# A Helical Face with Grease, Charge and Little Room: Working Through a Binder Interface

The target is an HPt domain-containing protein from Oxalicibacterium. HPt domains typically relay phosphoryl groups in bacterial signalling.

Target sequence: MSLSTAPPDADELDTVQSLLGEEFDAIARIFLADSAKRLIALDEAEQTADRLALEKISHILCGSSASLGATLLASHCREMETDARQGRLEQAGVRLQAIRDEHRRIVARLQHMIGDA

The binder is an antibody Fv with a heavy chain (HC) and a light chain (LC), each numbered sequentially along the chain shown.

Starting design: VH: EVQLVESGGGVVQPGRSLRLSCAASGFTFRIFDMHWVRQAPGKGLEWVAVIGVSPAFIYYADSVKGRFTISRDNSKSTLYLQMNNLRAEDTAVYYCARRGFLFGLHLYYNDGGLEYWGQGTLVTVSS VL: QSVLTQPPSVSAAPGQKVTISCSGSSSNIELHDVSWYQQLPGTAPKLLIYDNNKRASGIPDRFSGSKSGTSATLGITGLQTGDEADYYCGTEEDSFATRVFGGGTKLTVL

Computed backbone of the complex, before any changes:
């Protein structure tokens, strides 16, 4: 596994918030805006079966999610990235739905944590 | 001004251990991914390891996996590399490096390059 | 190890242009952004180019970068004797955090 071997938790957002301290709110707001754009781009790439876009956008979202502590979201993005890298697009719709569902949960969590709920 | 200062290099025998340190200043250390890169004498650059903001975000080059451990102490703004079971091929100048972009600031997570480097510390593994 | 391939050396006269190539694969250069580093003798590497074609702070516009498919190119125009250095390309490999470097190119200004 390319990430930690520890069992995945739902997320580590509280831990990352503690580590980032006063910078957390600004970084979370950047993630919220960026990830929303990435979801739109993933929808487009899936509709057009764009392997390279699926791979690149999933890679980017995986990295930003993992860094913020959105561990399950990062895992779903990693699965899409790996499939796209290998030209296996038959599961892209399923992967994208998993990404959408977890992204929605993370957005709600972050908005509550930074007071935008 | 961003500064990175490595220390802890020296001459050691094969099979021994050494711990390198990288003291960071001039930036908010705890919010940046930190890297080790090495360069054998007369050779090119070789990436060694990265540690992210989260301790779970740690990756190693295959050549050092299982022998080296990267870590950080945010309260001291210090990056570490624990090097165990050293081999002759580990002989190199070891640099710590920081990427140019603040975590999460760019609209896409990209390389951003390694913009800041220390002066390096020499590790020599020989009998 | 995954390898980015650079010519071992290049040379050109002062005032001329040189290009330095970096050849890779779909798992690195094609997928990920390329950076370029200058290493003057006895010094740490210095970032020249990031994100394929963007100059780092303080780098003059006579340095340029480009990428096509699995290859990247560093261009240096108006060569000066102070440009004699080793030049490395670098990029991610397979994951956003692991990195690879080219073997380096020694530039000689004749």
């Amino acid at each position: 596994m390319s990430l930690s071997t520890a069992p995945p938790d739902a997320d580590e957002l509280d831990t990352v918030q503690s580590l980032l301290g006063e910078e957390f709110d600004a970084i979370a707001r950047i993630f919220l805006a960026d990830s929303a754009k990435r979801l739109i781009a993933l929808d487009e790439a899936e509709q057009t079966a764009d392997r390279l876009a699926l791979e690149k956008i999933s890679h980017i979202l995986c990295g930003s999610s993992a860094s913020l502590g959105a561990t399950l979201l990062a895992s779903h993005c990693r699965e899409m990235e790996t499939d796209a890298r290998q030209g296996r697009l038959e599961q892209a719709g399923v992967r994208l739905q998993a990404i959408r569902d977890e992204h929605r949960r993370i957005v709600a969590r972050l908005q509550h944590m930074i007071g935008d709920a | 001004e961003v500064q990175l200062v490595e220390s802890g290099g020296g001459v050691v025998q094969p099979g021994r251990s050494l711990r390198l340190s990288c003291a960071a200043s001039g930036f908010t250390f705890r919010i940046f991914d930190m890297h080790w890169v090495r360069q054998a004498p007369g050779k090119g650059l070789e990436w060694v390891a990265v540690i992210g903001v989260s301790p779970a975000f740690i990756y190693y080059a295959d050549s050092v996996k299982g022998r080296f451990t990267i870590s950080r102490d945010n309260s001291k703004s210090t990056l570490y590399l624990q090097m165990n079971n050293l081999r002759a091929e580990d002989t190199a100048v070891y640099y710590c490096a920081r990427r140019g972009f603040l975590f999460g600031l760019h609209l896409y997570y990209n390389d951003g390059g390694l913009e800041y480097w220390g002066q390096g510390t020499l590790v020599t593994v020989s009998s | 190890q995954s390898v980015l391939t650079q010519p071992p050396s290049v040379s050109a006269a002062p005032g001329q242009k040189v290009t330095i190539s970096c050849s890779g694969s779909s798992s690195n250069i094609e997928l990920h952004d390329v950076s370029w580093y200058q290493q003057l003798p006895g010094t740490a590497p210095k970032l020249l180019i990031y994100d394929n074609n963007k100059r780092a702070s303080g780098i003059p516009d006579r340095f340029s970068g480009s990428k096509s498919g699995t290859s990247a190119t560093l261009g240096i125009t108006g060569l000066q004797t102070g440009d004699e250095a080793d030049y490395y390309c670098g990029t991610e490999e397979d994951s956003f955090a692991t990195r690879v470097f080219g073997g380096g190119t020694k530039l000689t200004v004749l």

The site is mostly helical and poses a mixed chemical problem. Leu19, Leu20, Ile27 and Phe31 offer grease. Glu12, Glu23 and Glu55 carry negative charge, while Arg51, Lys56 and Arg85 carry positive charge. Gly63, Ala66 and Ser67 are small, so a binder can come close there. Which side chains suit each part?

Structures and outcomes alike are computed: they are predicted changes in binding, not measured ones. Each step mutates the parent, the best design so far, and a variant becomes the new parent only if it is predicted to improve on it.

## The surface around His59 and Gly63

In the starting design, LC Phe96 lies against the target's His59 and Gly63. HC Leu107 hydrogen-bonds to Arg38 through its backbone, and HC Pro55 makes slight contact with Leu19. What happens if LC F96V, HC L107N and HC P55A are made together?

The variant is a poorer predicted binder, and the parent stays. The model gives no reliable placement for it, so new contacts cannot be read. Val is smaller than Phe and has no aromatic ring, which may leave His59 and Gly63 less well covered, but the three mutations are not separated.

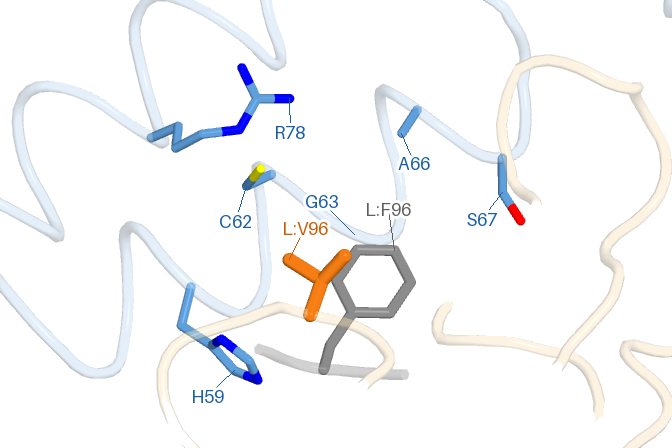
LC F96V near His59 and Gly63, with the old side chain in gray, the new one in orange and the target's residues in blue. Here and below, any dashes link polar atoms that lie close in one sampled model; the discussion ignores those that don't recur across predictions.

## The turn at Glu23

HC Thr28 only grazes Glu23, HC Gly104 has no steady contact, and LC Ser95 sits lightly near His59. Can more charge and bulk help, through HC T28R, HC G104Y and LC S95E?

The set is predicted to be neutral, so the parent is kept. Arg28 does form salt bridges with Glu22 and Glu23, and LC Asp94 gains one with Arg85. Tyr104 finds no steady partner, and LC Glu95 comes only loosely near Arg78. Meanwhile HC Arg30 swaps its hydrogen bond with the backbone of Leu20 for contact with that residue's surface, and HC Leu105 leaves Ile30. The new charge pairs are perhaps offset by these losses.

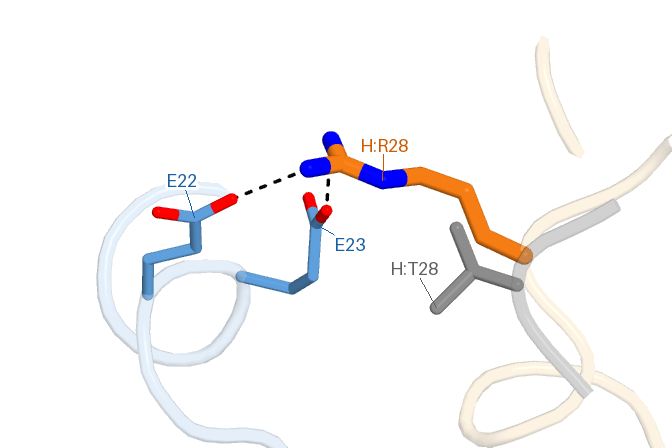
HC T28R beside Glu22 and Glu23.

HC Arg30 itself is next. In the parent its side chain hydrogen-bonds to the backbone of Leu20 and forms a salt bridge with Glu23. Does the shorter Lys do the same job, in HC R30K with HC G104S?

The change is computed to make no real difference, and the parent stays. Lys30 makes only light contact with Leu19, Leu20, Gly21 and Glu23, and Ser104 touches nothing steadily. LC Asp94 again pairs with Arg85. Lys keeps a positive charge near Glu23, which may be why so little is lost.

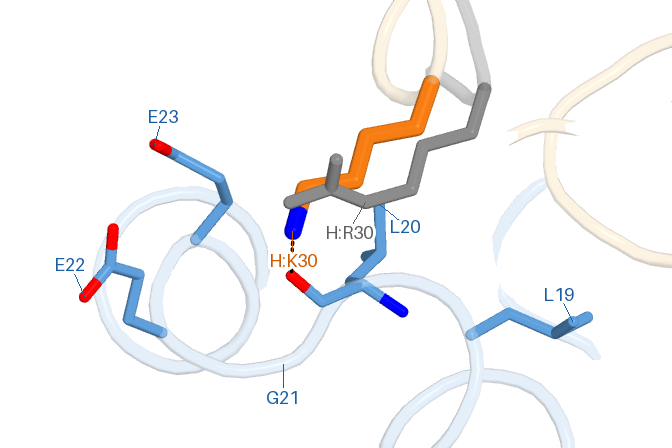
HC R30K among Leu19, Leu20, Gly21 and Glu23.

What if the charge goes altogether? HC R30F puts an aromatic ring in place of Arg30, while HC Y108Q alters a residue that only brushes Asp34 and Arg38.

This pair is computed to be unfavorable, and the parent is unchanged. The variant has no dependable modelled pose, so its contacts are unknown. Phe cannot form a salt bridge with Glu23, a likely part of the cost, though Y108Q may share the blame.

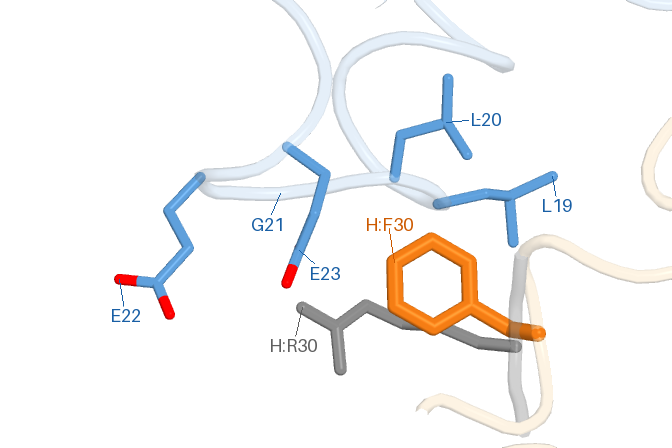
HC R30F, laid onto the earlier design's pose, near Leu20 and Glu23.

## The small residues Ala66 and Ser67

HC Phe57 rests on Ala66. HC Thr28 and LC Ser95 still make only their slight contacts with Glu23 and His59. Do HC F57V, HC T28S and LC S95H improve matters?

The triple mutant is a better predicted binder and becomes the new parent. Val57 now touches both Ala66 and Ser67, Ser28 hydrogen-bonds to Glu23, and LC His95 lies loosely near His59 and Arg78. HC Ser54 gains contact with Ser67, while HC Arg30 trades its hydrogen bond at Leu20 for surface contact there. A compact Val may suit these small target residues better than a large ring, but the gain belongs to the set.

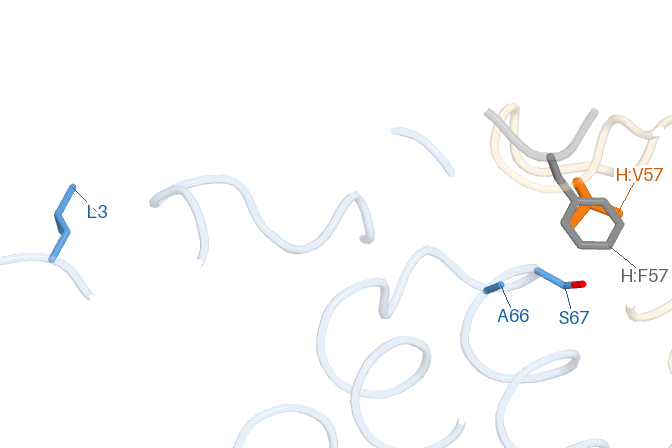
HC F57V beside Ala66 and Ser67.

In this new parent, HC Arg30 hydrogen-bonds to the backbone of Leu19 and lies against Leu20. HC Gly52 has no steady contact. Does HC R30K behave differently here, alongside HC G52S?

It is again predicted to be neutral, and the parent carries on. Lys30 hydrogen-bonds to the backbone of Leu20 and lies along Leu20 and Glu23, while Ser52 comes only loosely near Ser67. HC Ser54 loses its contact with Ser67, and HC Leu105 loses Ile30. As before, retaining the positive charge may limit the damage.

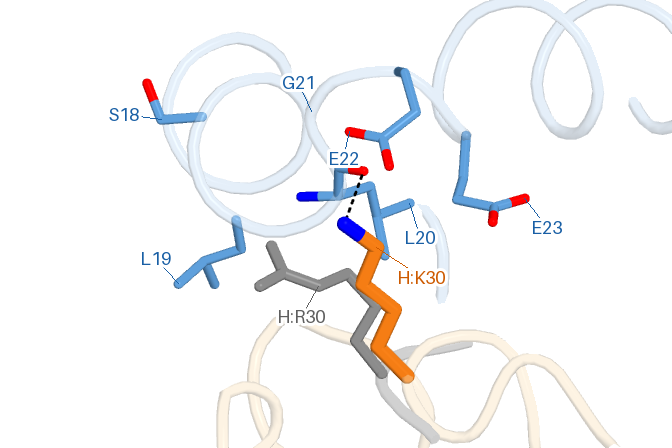
HC R30K near Leu19, Leu20 and Glu23 in the later design.

Three other anchors can be tested at once. HC Ile31 covers Leu20 and Glu23, LC Asp33 forms a salt bridge with Lys56, and LC Phe96 sits over Gly63. What do HC I31Y, LC D33V and LC F96D do?

Together they are predicted to be strongly deleterious, and the parent stays. No trustworthy pose emerges. Val33 has no charge to offer Lys56, which is one plausible cause; the larger Tyr31 and the loss of the ring at position 96 are not ruled out.

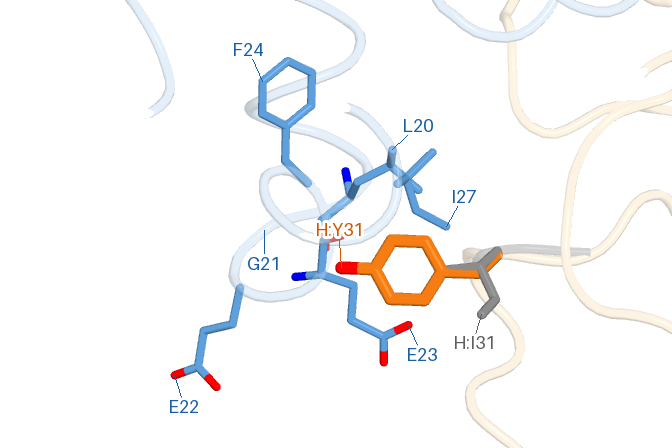
HC I31Y, laid onto the earlier design's pose, near Leu20, Glu23 and Ile27.

Now consider HC Ser54, whose side chain hydrogen-bonds to the backbone of Ala66 while resting on Ser67. HC Phe103 contacts Ile27 and Ser67, and LC Leu31 contacts Glu55 and Lys56. How do HC S54N, HC F103L and LC L31V fare?

The combination is computed to be highly favorable and is the new parent. Asn54 keeps the hydrogen bond to Ala66 and reaches Val16 as well as Ser67. Leu103 meets Ile27 and Ile30, and LC Val31 keeps Glu55. Nearby, LC Glu30 gains a salt bridge with Arg51 and contact with Leu52. Asn is longer than Ser yet still polar, which may help it do both jobs, but no single mutation can claim the large gain.

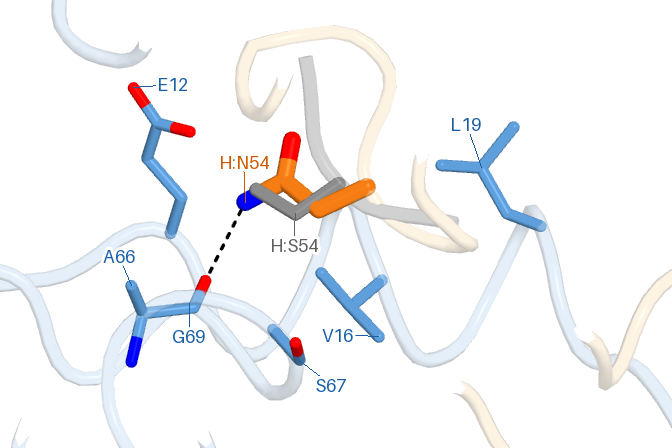
HC S54N near Val16, Ala66 and Ser67.

## From Arg51 across to Glu12

Is the charge of LC Glu30 needed, now that it pairs with Arg51 and covers Leu52? LC E30Y tests this together with LC F96L, which changes the ring over Gly63.

The double mutant is a much poorer predicted binder, so the parent is kept. Tyr30 still hydrogen-bonds to Arg51 and covers Leu52, and LC Asp94 gains a salt bridge with Arg85. LC Leu96, however, has only loose contacts around His59, Cys62, Gly63 and Arg78, and HC Asn54 loses its hydrogen bond to Ala66. Tyr lacks the negative charge that suits Arg51, a possible factor alongside the lost ring.

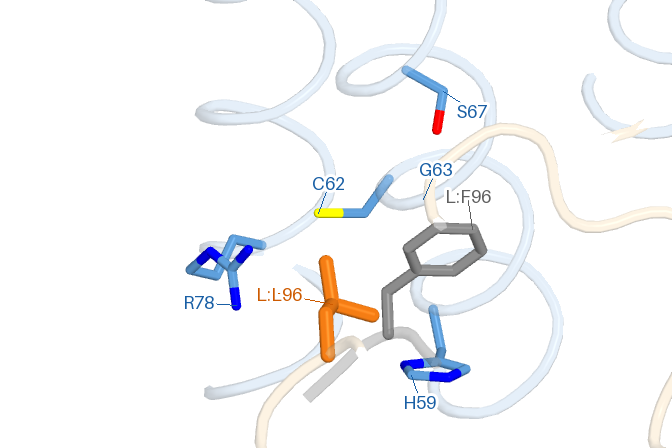
LC F96L near His59, Cys62, Gly63 and Arg78.

On the heavy chain, Val53 lies on Leu20, and Ala56 has no steady partner. What do one extra carbon and one hydroxyl add, through HC V53I and HC A56S?

The pair is predicted to be beneficial and becomes the parent. Ile53 covers Ser67 as well as Leu20, and Ser56 hydrogen-bonds to Glu12. Extra greasy surface and a new polar partner both fit the improvement, though their shares are unknown.

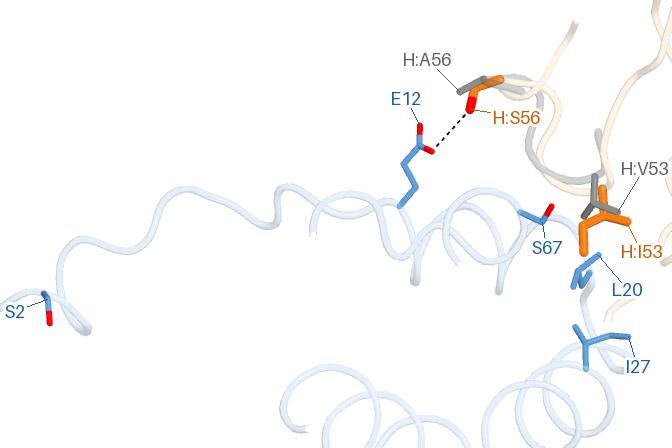
HC V53I and HC A56S near Glu12, Leu20 and Ser67.

If a hydrogen bond to Glu12 suits Ser56, would a full positive charge do more? HC S56R is made with HC G52S, at a position without steady contact, and HC L105I, where Leu only skims Asp34 and Lys37.

The answer is computed to be a draw, and the parent remains. Arg56 forms a salt bridge with Glu12 and Ser52 hydrogen-bonds to Ser67, while Ile105 loses steady contact. The contacts look richer on balance, so they do not explain the lack of gain.

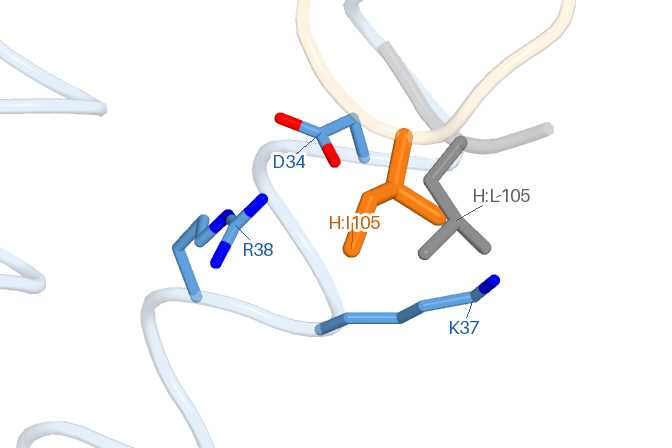
HC L105I near Asp34, Lys37 and Arg38.

HC L105I returns with HC L107P. In the parent, Leu107 sits among Ile27, Phe31 and Ser64, and Leu105 still only skims Asp34 and Lys37. Does this loop tolerate both changes?

The outcome is predicted to be neutral, with no change of parent. Pro107 merely grazes Asp34 and Arg38, and Ile105 again has no steady partner. Greasy contact disappears without a predicted penalty, which the contacts cannot account for.

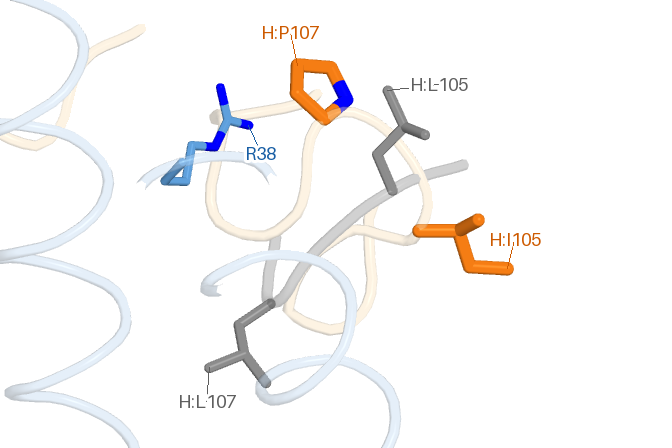
HC L107P and HC L105I near Arg38, with the old binder laid onto the new pose.

LC His32 lies against His59. Can a larger aromatic do better? LC H32Y is joined by HC S56R, which replaces the Ser bonded to Glu12, and LC A56P, at a position without steady contact.

The set is computed to be unfavorable, and the parent holds. Tyr32 hydrogen-bonds to Glu55, Glu81 and Arg85 and still covers His59. Arg56 pairs with Glu12, LC Pro56 touches nothing steadily, and HC Leu105 gains Ile27. The whole pose shifts, so any benefit of the new bonds may be paid for elsewhere; the contacts alone do not identify the cost.

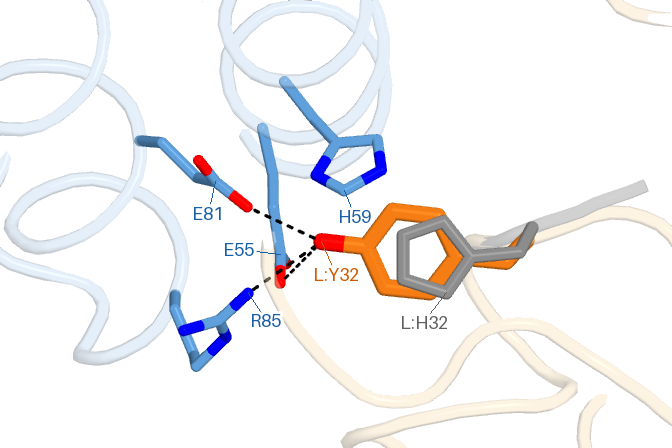
LC H32Y near Glu55, His59, Glu81 and Arg85.

## Between Glu55 and Ile60

LC Val31 touches both Glu55 and Lys56. Which neighbor matters more if the residue becomes acidic? LC V31E comes with HC Y109S, where Tyr only brushes Ile60, and LC H95L, where His sits lightly by His59.

The variant is predicted to be strongly deleterious, and the parent stays. LC Glu31 lies against Leu52 and Glu55, placing like charges close together. Ser109 has no steady contact, LC Leu95 loosely nears His59, Glu81 and Arg85, and HC Val57 loses Ala66. Repulsion from Glu55 is a reasonable suspect, though not an isolated one.

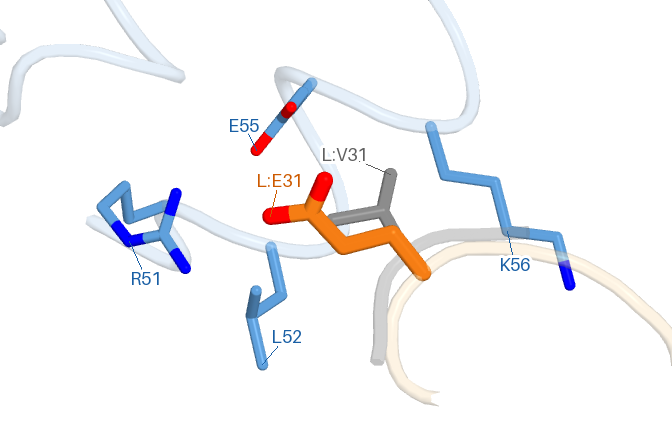
LC V31E near Arg51, Leu52, Glu55 and Lys56.

HC Ser28 hydrogen-bonds to Glu23. HC Arg30 hydrogen-bonds to the backbone of Leu19 and covers Leu20 and Glu23, and LC Phe96 covers Gly63. What follows from HC S28G, HC R30K and LC F96L?

This is a poorer predicted binder, and the parent is unchanged. Gly28 and LC Leu96 have no steady contact, while Lys30 hydrogen-bonds to the backbone of Leu20 and still covers Leu20 and Glu23. LC Asp94 ends up near the like-charged Glu81. Since R30K is neutral in two earlier sets, the loss more likely involves the other mutations.

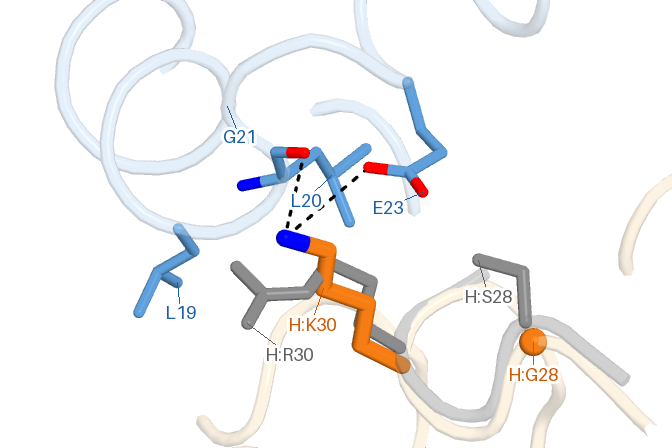
HC R30K and HC S28G near Leu19, Leu20 and Glu23.

What if position 30 loses its side chain entirely? HC R30G removes the Arg contacts just described. HC Y109F changes the Tyr that brushes Ile60, and LC H32Y again replaces the His against His59.

The trio is computed to be unfavorable, and the parent stays. Gly30 only grazes Leu20, and Phe109 has no steady contact. LC Tyr32 hydrogen-bonds to Glu55 and keeps His59. Gly has no side chain with which to reach Glu23, a likely contributor, but LC H32Y may also count.

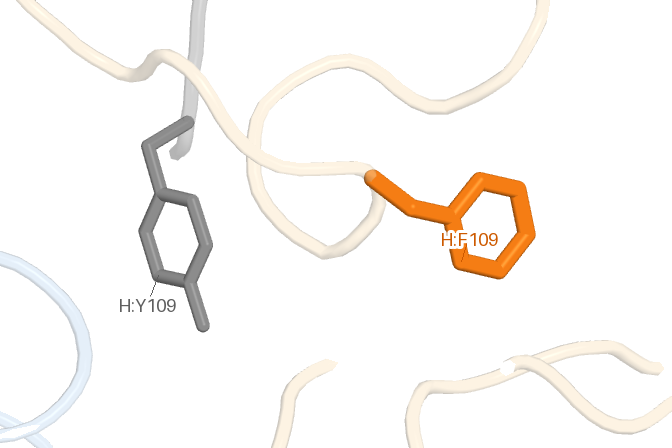
HC Y109F, with the old binder laid onto the new pose and no target residue close enough to be drawn.

Finally, HC S28Y enlarges the residue bonded to Glu23, HC Y109L changes the one near Ile60, and LC D33E lengthens the acid paired with Lys56. Is there room for them?

The prediction is strongly deleterious, and the parent is retained. LC Glu33 keeps its salt bridge with Lys56, and HC Tyr108 gains Ser64. But Tyr28 only skims Glu23, Leu109 only skims Arg38, HC Asn54 and Ser56 lose their hydrogen bonds to Glu12, and LC Val31 loses Lys56. The bulk of Tyr28 may be poorly accommodated, though the contacts do not show which mutation drives the wider losses.

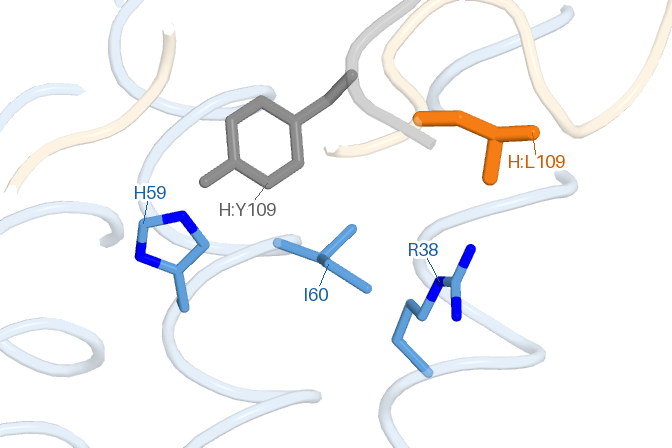
HC Y109L near Arg38, His59 and Ile60.

The best design overall is therefore the parent that gained HC V53I and HC A56S. It is a far better predicted binder than the starting design, from which it differs by HC T28S, V53I, S54N, A56S, F57V and F103L, and LC L31V and S95H.

Final design: VH: EVQLVESGGGVVQPGRSLRLSCAASGFSFRIFDMHWVRQAPGKGLEWVAVIGINPSVIYYADSVKGRFTISRDNSKSTLYLQMNNLRAEDTAVYYCARRGFLLGLHLYYNDGGLEYWGQGTLVTVSS VL: QSVLTQPPSVSAAPGQKVTISCSGSSSNIEVHDVSWYQQLPGTAPKLLIYDNNKRASGIPDRFSGSKSGTSATLGITGLQTGDEADYYCGTEEDHFATRVFGGGTKLTVL

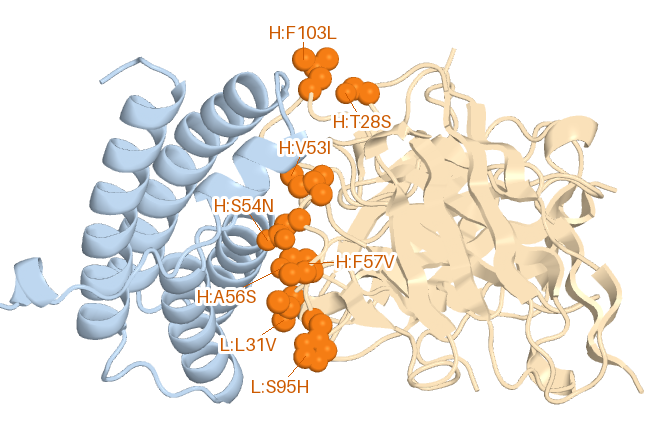
The whole final complex, with the target in pale blue, the binder in pale orange and the side chains that differ from the start as orange spheres.

## What this target wants from a binder

The predictions favor a heavy chain that meets Glu23 with modest polarity and positive charge. At HC 28, small Ser is in the best design, while Gly and Tyr appear only in losing sets. At HC 30, Arg or Lys is favored: Lys is neutral in two sets, whereas Phe and Gly occur in poorer ones. HC Ile31 covers Glu23 and Ile27, and its only replacement, Tyr, falls in a very poor set.

Toward Leu20, Ala66 and Ser67, they favor compact side chains: Ile at HC 53, Asn at HC 54 and Val at HC 57. Ser at HC 56 suits Glu12, and Arg there shows no predicted advantage. HC 105 looks tolerant of Ile, and HC 107 tolerates Pro in one set.

On the light chain, an aromatic ring at 96 is favored over Gly63, since Val, Asp and Leu all appear in losing sets. An acid at 30 suits Arg51, and Asp at 33 suits Lys56. A small greasy residue at 31 is preferred to an acid beside Glu55, and His at 32 to Tyr. What to avoid, then, is lost charge near Glu23, like charge near Glu55, and lost aromaticity over Gly63. Most of these mutations were tested in company, so these are leanings to test singly, not settled rules.